# Mutating a minibinder against a bacterial NTF2 family protein

The target is a bacterial protein of the nuclear transport factor 2 (NTF2) family, or possibly one domain of it. Its binding site is a largely hydrophobic pocket of helices and strands, rich in phenylalanine and bordered by loops.

Target sequence: MRLRSTFLSLSTTAAILFSGSSTASTPKLNEEIKAADNAFFSAFNSCDIEKIANLFSKDLEFYHDISGLKGYEENIIATKELCARNLGLTRTLNEDSHRVFPVKNFGAIQVGEHTFCHEVNGVNDCGTFDFTHIWKQTEDGWRLYRVVSYGH

Starting binder, 64 residues: YDEEELEAYRRELKRIRRRYPEEFASGSVDFEAVLRYMKRKFPGFDPDLVEGLLLFFILMSQIF

The predicted pose of the binder on its target:
């Protein structure tokens, strides 16, 4: 087992924790969460199940306004089934909507809008939804800890 | 396609999903039954487009 005894992550995100004033996230935290989001949804868009599974927190809670509350294993199964359909479904973040707030000594809240599309007969069939993600900072990087998905 | 007609399809598929939420959430929707119903309701029915819309609603009922 590797000895990784430092709780300051190899990323510098642990150094961004704010000291007591209510402020907007730093530009560095915003960029790190955008990069984590990009990494997750690049894996999602390419159906890289192994990367997706690694970027979910094992204690994930996924709150969906239609399918209800689901954990890590259910979401891995659902993602495998989606990918098996070979539909070319893609997720895009609306970067203008992207806002990040720190969760002291834990991680970050990400709020925004994203769009899912697939093409049917040359027509982009798309839906745009609000989301909230909670990211957990770990020794090995950012993990998706809570998903709040709604307005479907 | 016509945007007004497309929105009418979406509205009806949302109505069906509200009626059968467990089937959409589990992906157990009877595609042929839904498409037969939609064809009766919308005589100008484009089957490829409506099938794609139905699939999208099923997918968005299960993830993100």
């Amino acid at each position: 087992m590797r000895l990784r005894s430092t709780f300051l992550s190899l990323s510098t995100t642990a150094a961004i924790l704010f000291s007591g004033s209510s402020t907007a996230s730093t530009p560095k935290l915003n960029e790190e969460i955008k990069a984590a989001d990009n990494a997750f949804f690049s894996a999602f868009n390419s159906c890289d199940i192994e990367k997706i599974a690694n970027l979910f927190s094992k204690d994930l809670e996924f709150y969906h306004d239609i399918s209800g509350l689901k954990g890590y294993e259910e979401n891995i199964i659902a993602t495998k089934e989606l990918c098996a359909r070979n539909l070319g479904l893609t997720r895009t973040l609306n970067e203008d909507s992207h806002r990040v707030f720190p969760v002291k000594n834990f991680g970050a809240i990400q709020v925004g809008e994203h769009t899912f599309c697939h093409e049917v007969n040359g027509v982009n069939d798309c839906g745009t939804f609000d989301f909230t993600h909670i990211w957990k900072q770990t020794e090995d990087g950012w993990r998706l800890y809570r998903v709040v998905s709604y307005g479907h | 396609y016509d945007e007004e007609e497309l929105e009418a399809y979406r509205r009806e598929l949302k109505r069906i999903r509200r009626r059968y939420p467990e089937e959409f959430a589990s992906g157990s929707v009877d595609f042929e039954a839904v498409l037969r119903y939609m064809k009766r309701k919308f005589p100008g029915f484009d089957p490829d487009l409506v099938e794609g819309l139905l699939l999208f609603f099923i997918l968005m009922s299960q993830i993100f």

All structures and binding outcomes here are computed predictions, not laboratory measurements.

The binder meets the site mainly through helix 4 and the short tail that follows it, while helices 1 and 2 reach the target loop around I66. Each step mutates the parent, the best design so far. Mutations are carried forward only when the variant is predicted to bind better.

## Step 1: L53M

Q: L53, in binder helix 4, rests against target D125. Is L53M harmful or helpful?

A: Very helpful, by prediction, and the variant becomes the parent. M53 only grazes D125 in this model, while binder D46 gains a hydrogen bond to target N121. Flexible, unbranched methionine may let the helix settle better, though the contacts hardly explain so large a gain.

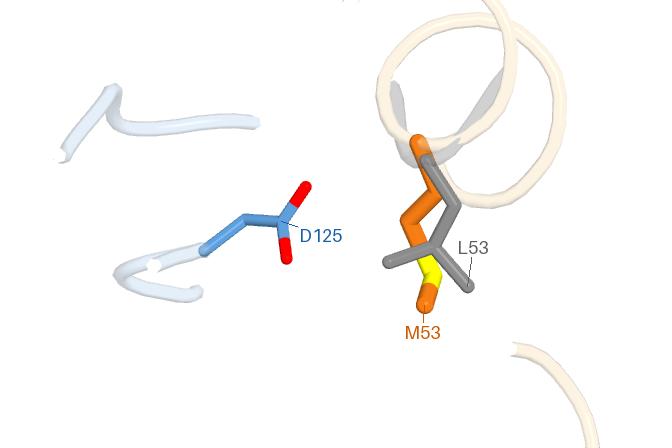
L53M beside target D125, with the old side chain in gray, the new one in orange and the target's residues in blue. In every panel, a dashed line is a polar contact in that particular model; the discussion ignores those that don't recur across predictions.

## Step 2: L6A and F64W

Q: L6 in helix 1 brushes target V123. The binder's terminal F64 contacts target F44 and F116, and its backbone hydrogen-bonds to S149 and H152. Would L6A with F64W make binding weaker or stronger?

A: Stronger, the model predicts, so both mutations are carried forward. A6 has no stable contact. W64 keeps the partners of F64 and adds target F40, F41, F56, F62 and V147. Its larger ring plausibly fills the aromatic pocket better, although neither mutation is tested alone here.

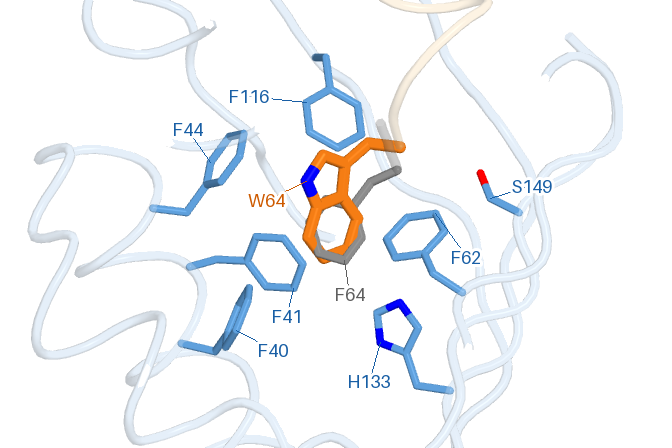
F64W among target F40, F41, F44, F62 and F116.

## Step 3: Y1F

Q: Y1, at the binder's N terminus, leans on target V123. Does Y1F improve binding?

A: No, predicted binding is neither better nor worse. F1 makes no lasting contact, which suggests that the hydroxyl and the touch on V123 both contribute little.

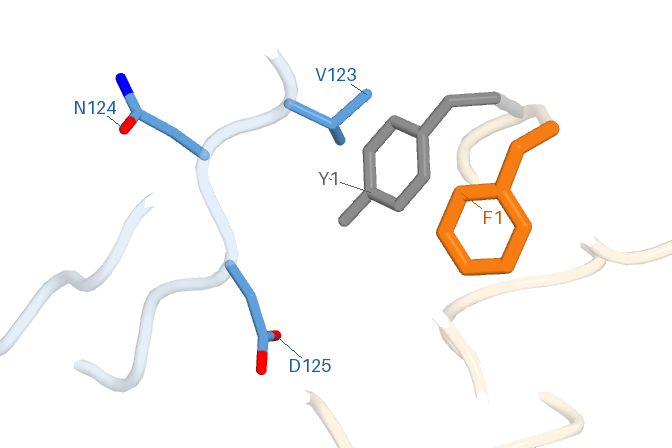
Y1F near target V123, N124 and D125.

## Step 4: F56H and S61I

Q: In helix 4, binder F56 nestles among target L89, F116, H118, C126 and G127, and S61 touches target I66. Do F56H and S61I leave the target more firmly bound?

A: No, far less firmly in the model. H56 hydrogen-bonds to target H118 and D125 but loses F116 and G127. I61 keeps I66 and adds backbone hydrogen bonds to target H64 and S67. Polar bonds may be poor compensation for a buried phenyl ring, but either mutation could be responsible.

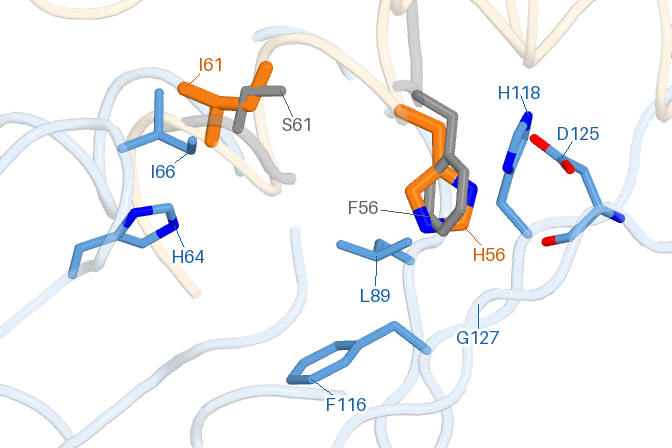
F56H and S61I with target H64, I66, F116, H118 and D125.

## Step 5: Q62T

Q: Q62, at the end of helix 4, hydrogen-bonds through its backbone to target S67. With Q62T, would the binder hold on more firmly?

A: No, it is expected to hold about as before. T62 keeps that bond and adds another to target K70. Both use the binder's backbone, which may be why the side chain matters little in this exchange.

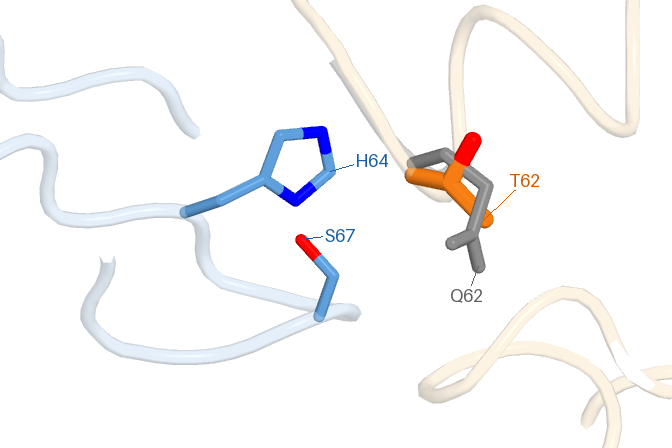
Q62T beside target H64 and S67.

## Step 6: I63Q and W64F

Q: In the binder's tail, I63 touches target A78 and W64 fills the aromatic pocket. Is I63Q with W64F a neutral change?

A: No, it is predicted to be detrimental. Q63 still reaches A78. F64 keeps target F44 and F116 and picks up L82 and L89, but loses F40, F41, F56, F62 and V147. A less completely filled pocket, a polar residue next to it, or both may account for the decline.

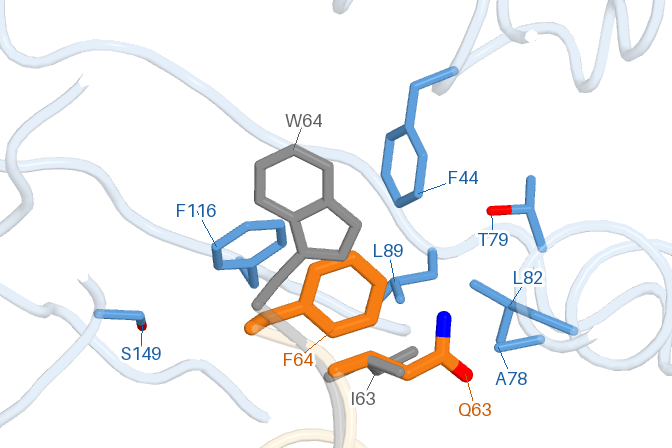
I63Q and W64F with target F44, A78, L82, L89 and F116.

## Step 7: A25V and G52T

Q: A25 in helix 2 skims target I66 and S67, and G52 in helix 4 skims target H118, V120 and D125. Is A25V with G52T harmful or helpful?

A: Very harmful, according to the prediction. The model cannot place the binder reliably, so no new contacts can be read. Either position may lack room for a β-branched side chain.

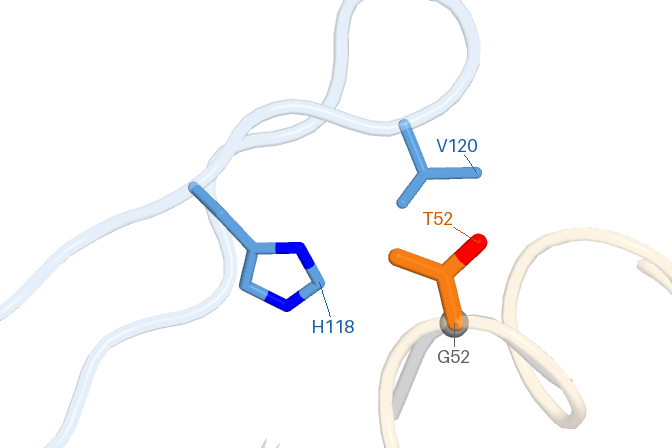
G52T near target H118 and V120, with the variant laid onto the parent's pose.

## Step 8: R17V

Q: R17 in helix 1 lies against target I66 and hydrogen-bonds to the backbone of target H152. Would R17V bind more weakly than the parent, or more strongly?

A: Much more weakly, the model predicts. V17 scarcely reaches I66, and its bond to H152 is gone. Arginine probably supplies both reach and a hydrogen-bonding tip, and new backbone bonds from helix 4 do not make up the loss.

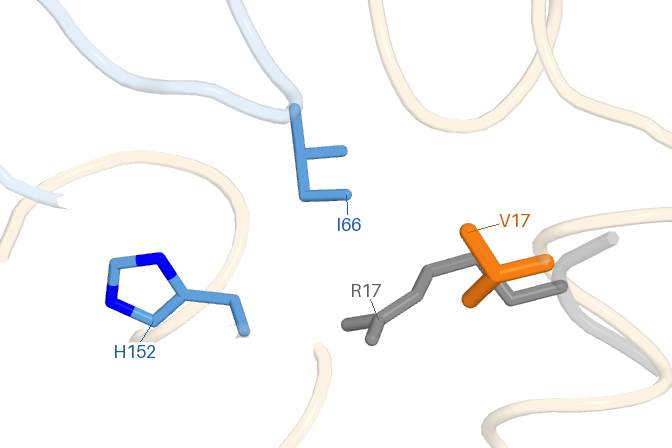
R17V with target I66 and H152.

## Step 9: L55Y

Q: L55 in helix 4 contacts target L87. Does L55Y represent an improvement?

A: No, computed binding is about equal. Y55 keeps L87 and both touches and hydrogen-bonds to target R85, while binder L59 loses its own contact with R85. The gain and loss may cancel.

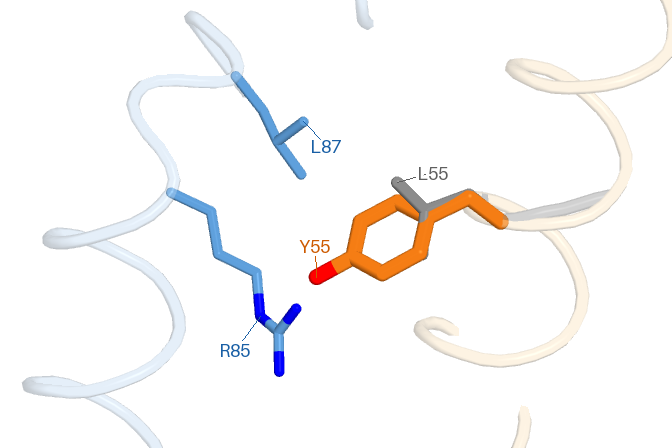
L55Y beside target R85 and L87.

## Step 10: R17L and F56Y

Q: Binder R17 engages target I66 and H152, and binder F56 sits against target L89, F116, H118, C126 and G127. Do R17L and F56Y leave the target more firmly bound?

A: No, the predicted hold is far weaker. L17 retains I66 but cannot make the H152 bond. Y56 hydrogen-bonds to the backbone of target F116 and G127, while binder D46 loses target N121. Removing arginine could suffice, as step 8 suggests, so the effect of tyrosine is unresolved.

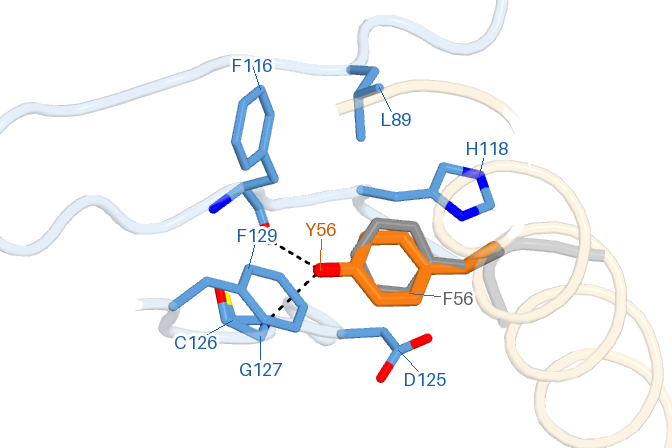
F56Y among target L89, F116, H118, D125 and G127.

## Step 11: S61N

Q: S61 in helix 4 touches target I66. With S61N, would the binder grip more firmly?

A: No, about as firmly as before in the model. N61 keeps I66 and forms backbone hydrogen bonds to target H64 and S67. The position seems to accept another small polar residue without profiting from the extra bonds.

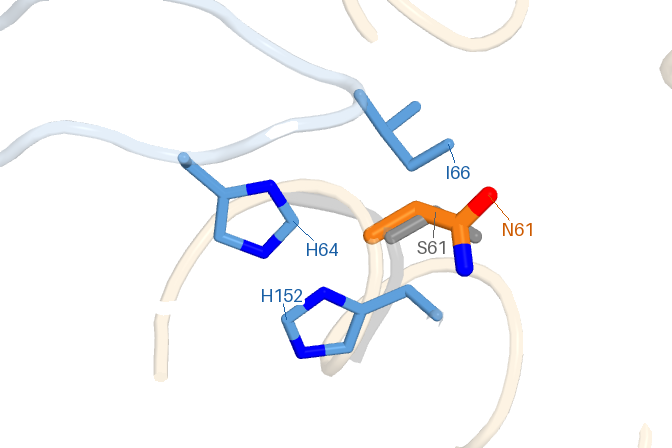
S61N with target H64, I66 and H152.

## Step 12: G52S and F56M

Q: Binder G52 passes close to target H118, V120 and D125. One turn along, binder F56 presses on target L89, F116 and H118, among others. Is G52S with F56M neutral?

A: No, it is predicted to be strongly detrimental, and no dependable bound arrangement emerges. Serine may crowd a close approach, or methionine may be a poor substitute for a flat ring. This pair cannot separate the two.

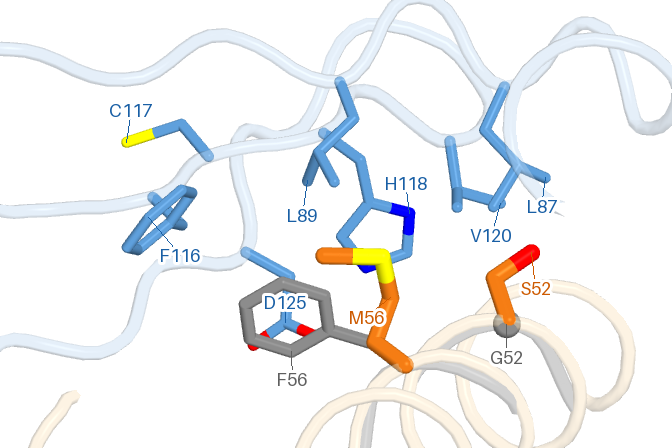
G52S and F56M near target L89, F116, H118 and V120, with the variant laid onto the parent's pose.

## Step 13: L59A

Q: L59 in helix 4 rests on target L82 and R85. Is L59A harmful or helpful?

A: Very harmful, by prediction, and the binder's placement becomes uncertain. Alanine suits a helix, so the likelier problem is the loss of hydrophobic bulk against the target's helix.

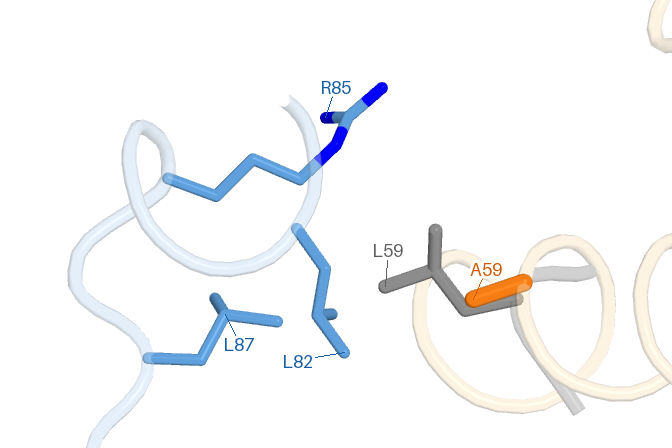
L59A near target L82, R85 and L87, with the variant laid onto the parent's pose.

## Step 14: V34A and W64F

Q: V34 in helix 3 has no stable target contact, while binder W64 occupies the aromatic pocket. Would V34A with W64F make binding weaker or stronger?

A: Much weaker, the model predicts. A34 also stays off the target. F64 keeps its backbone bonds but loses target F40, F56 and V147. The smaller ring may fit more loosely, and V34A may weaken the binder's own fold, which interface contacts would not reveal.

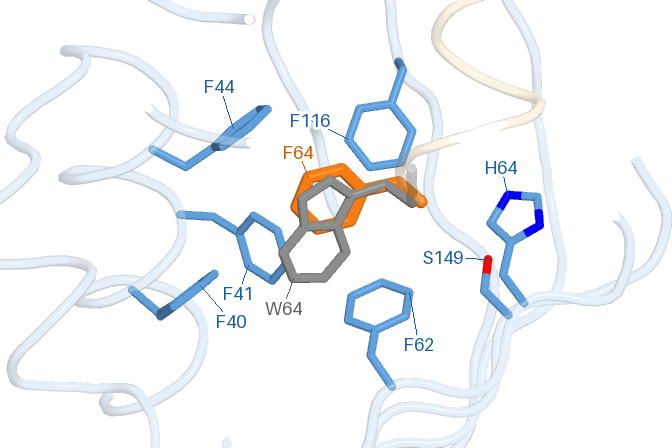
W64F among target F40, F41, F44, F62 and F116.

## Step 15: R17T and Q62I

Q: Binder R17 reaches target I66 and H152, and the backbone of binder Q62 bonds to target S67. Is R17T with Q62I an improvement?

A: No, it is a large predicted regression. T17 only brushes I66 and loses H152, whereas I62 makes the same backbone bonds to target S67 and K70 that T62 did. Steps 5 and 8 make the missing arginine the likelier cause.

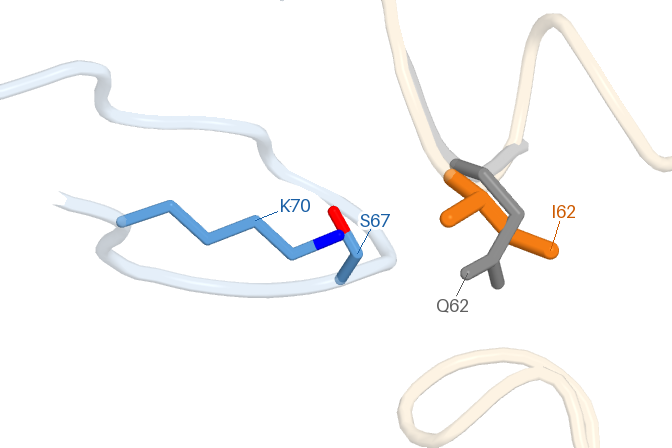
Q62I beside target S67 and K70.

## Step 16: F24L and D48H

Q: F24 in helix 2 grazes target I66, and D48 in helix 4 hydrogen-bonds to target N121. Do F24L and D48H leave the target more firmly bound?

A: No, far less firmly in the prediction, and the binder docks differently. L24 has no lasting contact, and H48 now touches and hydrogen-bonds to target E61. Losing the N121 bond or disturbing the binder's internal packing could each unsettle the parent's arrangement.

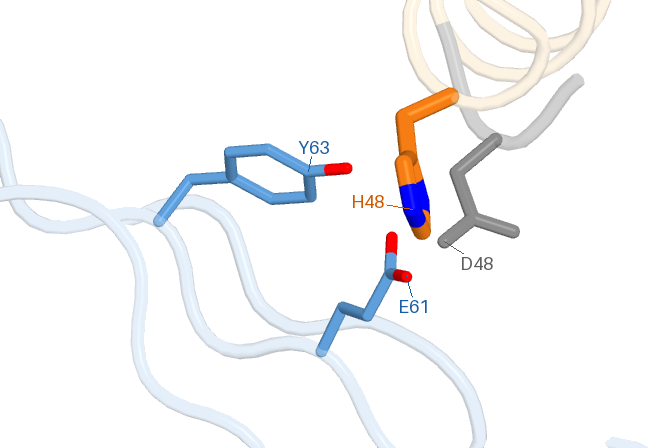
D48H near target E61 and Y63, with the parent laid onto the new pose.

## Step 17: D48E and L59V

Q: Binder D48 bonds to target N121, and binder L59 contacts target L82 and R85. With D48E and L59V, would the binder hold on more firmly?

A: No, it is expected to hold much less firmly. E48 only skims target V120 and N121, and V59 keeps L82 but loses R85. Both mutations preserve chemical character, so length and shape probably matter at one or both positions.

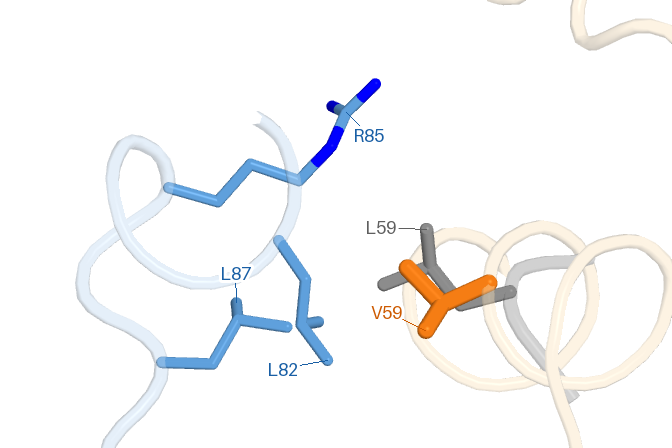
L59V with target L82, R85 and L87.

## Step 18: M53R

Q: Binder M53 lies against target D125. Is M53R neutral for binding?

A: No, it is computed to be highly detrimental, and the model finds no convincing placement. A salt bridge to D125 might seem attractive, but binder R10 already makes one. A second bulky positive group may crowd the spot or repel R10.

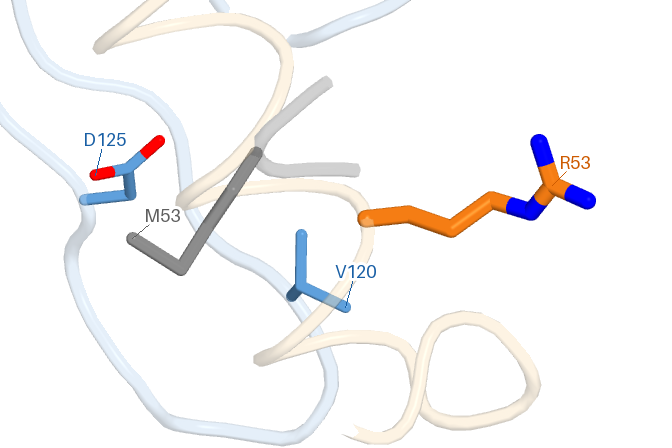
M53R near target V120 and D125, with the variant laid onto the parent's pose.

## Step 19: A25L and M60V

Q: Binder A25 lightly touches target I66 and S67. M60 in helix 4 contacts target F116 and F129, and its backbone bonds to target H64. Is A25L with M60V harmful or helpful?

A: Very harmful, the model suggests. L25 makes fuller contact with I66 and S67. V60 keeps F129 and the H64 bond but loses F116, and binder D46 loses target N121. Valine may be too short, or leucine may push against the loop.

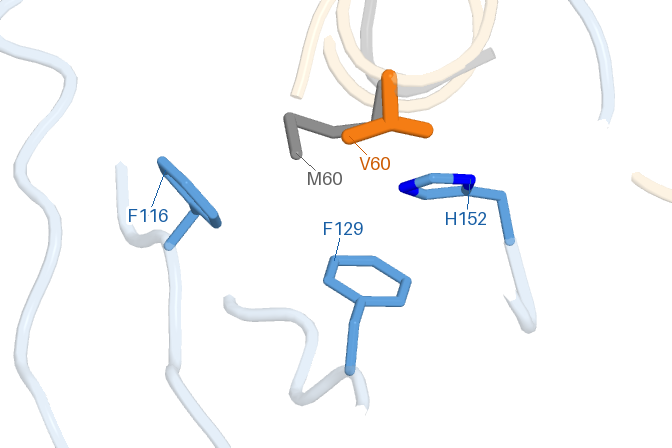
M60V with target F116, F129 and H152.

## The best design

The step 2 variant, carrying L6A, L53M and F64W, ranks highest. It is predicted to bind far better than the start, and its interface is modelled with confidence.

Final sequence: YDEEEAEAYRRELKRIRRRYPEEFASGSVDFEAVLRYMKRKFPGFDPDLVEGMLLFFILMSQIW

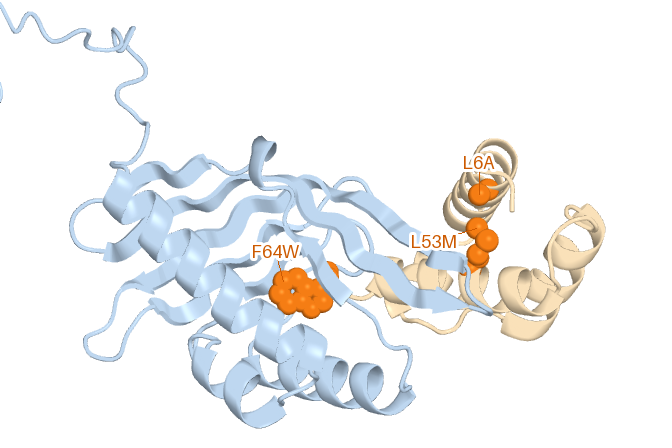
The final complex, with the target in pale blue, the binder in pale orange and the side chains that differ from the start as orange spheres.

## What this target wants from a binder

The predictions favor a hydrophobic face on helix 4 that ends in a large aromatic residue. Binder W64 fills the phenylalanine-rich pocket, F56 and M60 cover the strands around target F116, and L59 meets target L82 and R85. Single mutations support methionine over leucine or arginine at 53, leucine over alanine at 59, and a long, hydrogen-bonding arginine at 17. The case for binder F56, M60 and W64 rests on paired mutations, as does that for small residues at 25 and 52 and for D48 bonding to target N121.

The tested substitutions at binder positions 1, 55, 61 and 62 are neutral when made alone, even where they add hydrogen bonds. The predictions argue against shortening R17 or L59 and against arginine at 53. More tentatively, they disfavor making the hydrophobic face smaller or more polar, and adding bulk where the binder passes close to the target.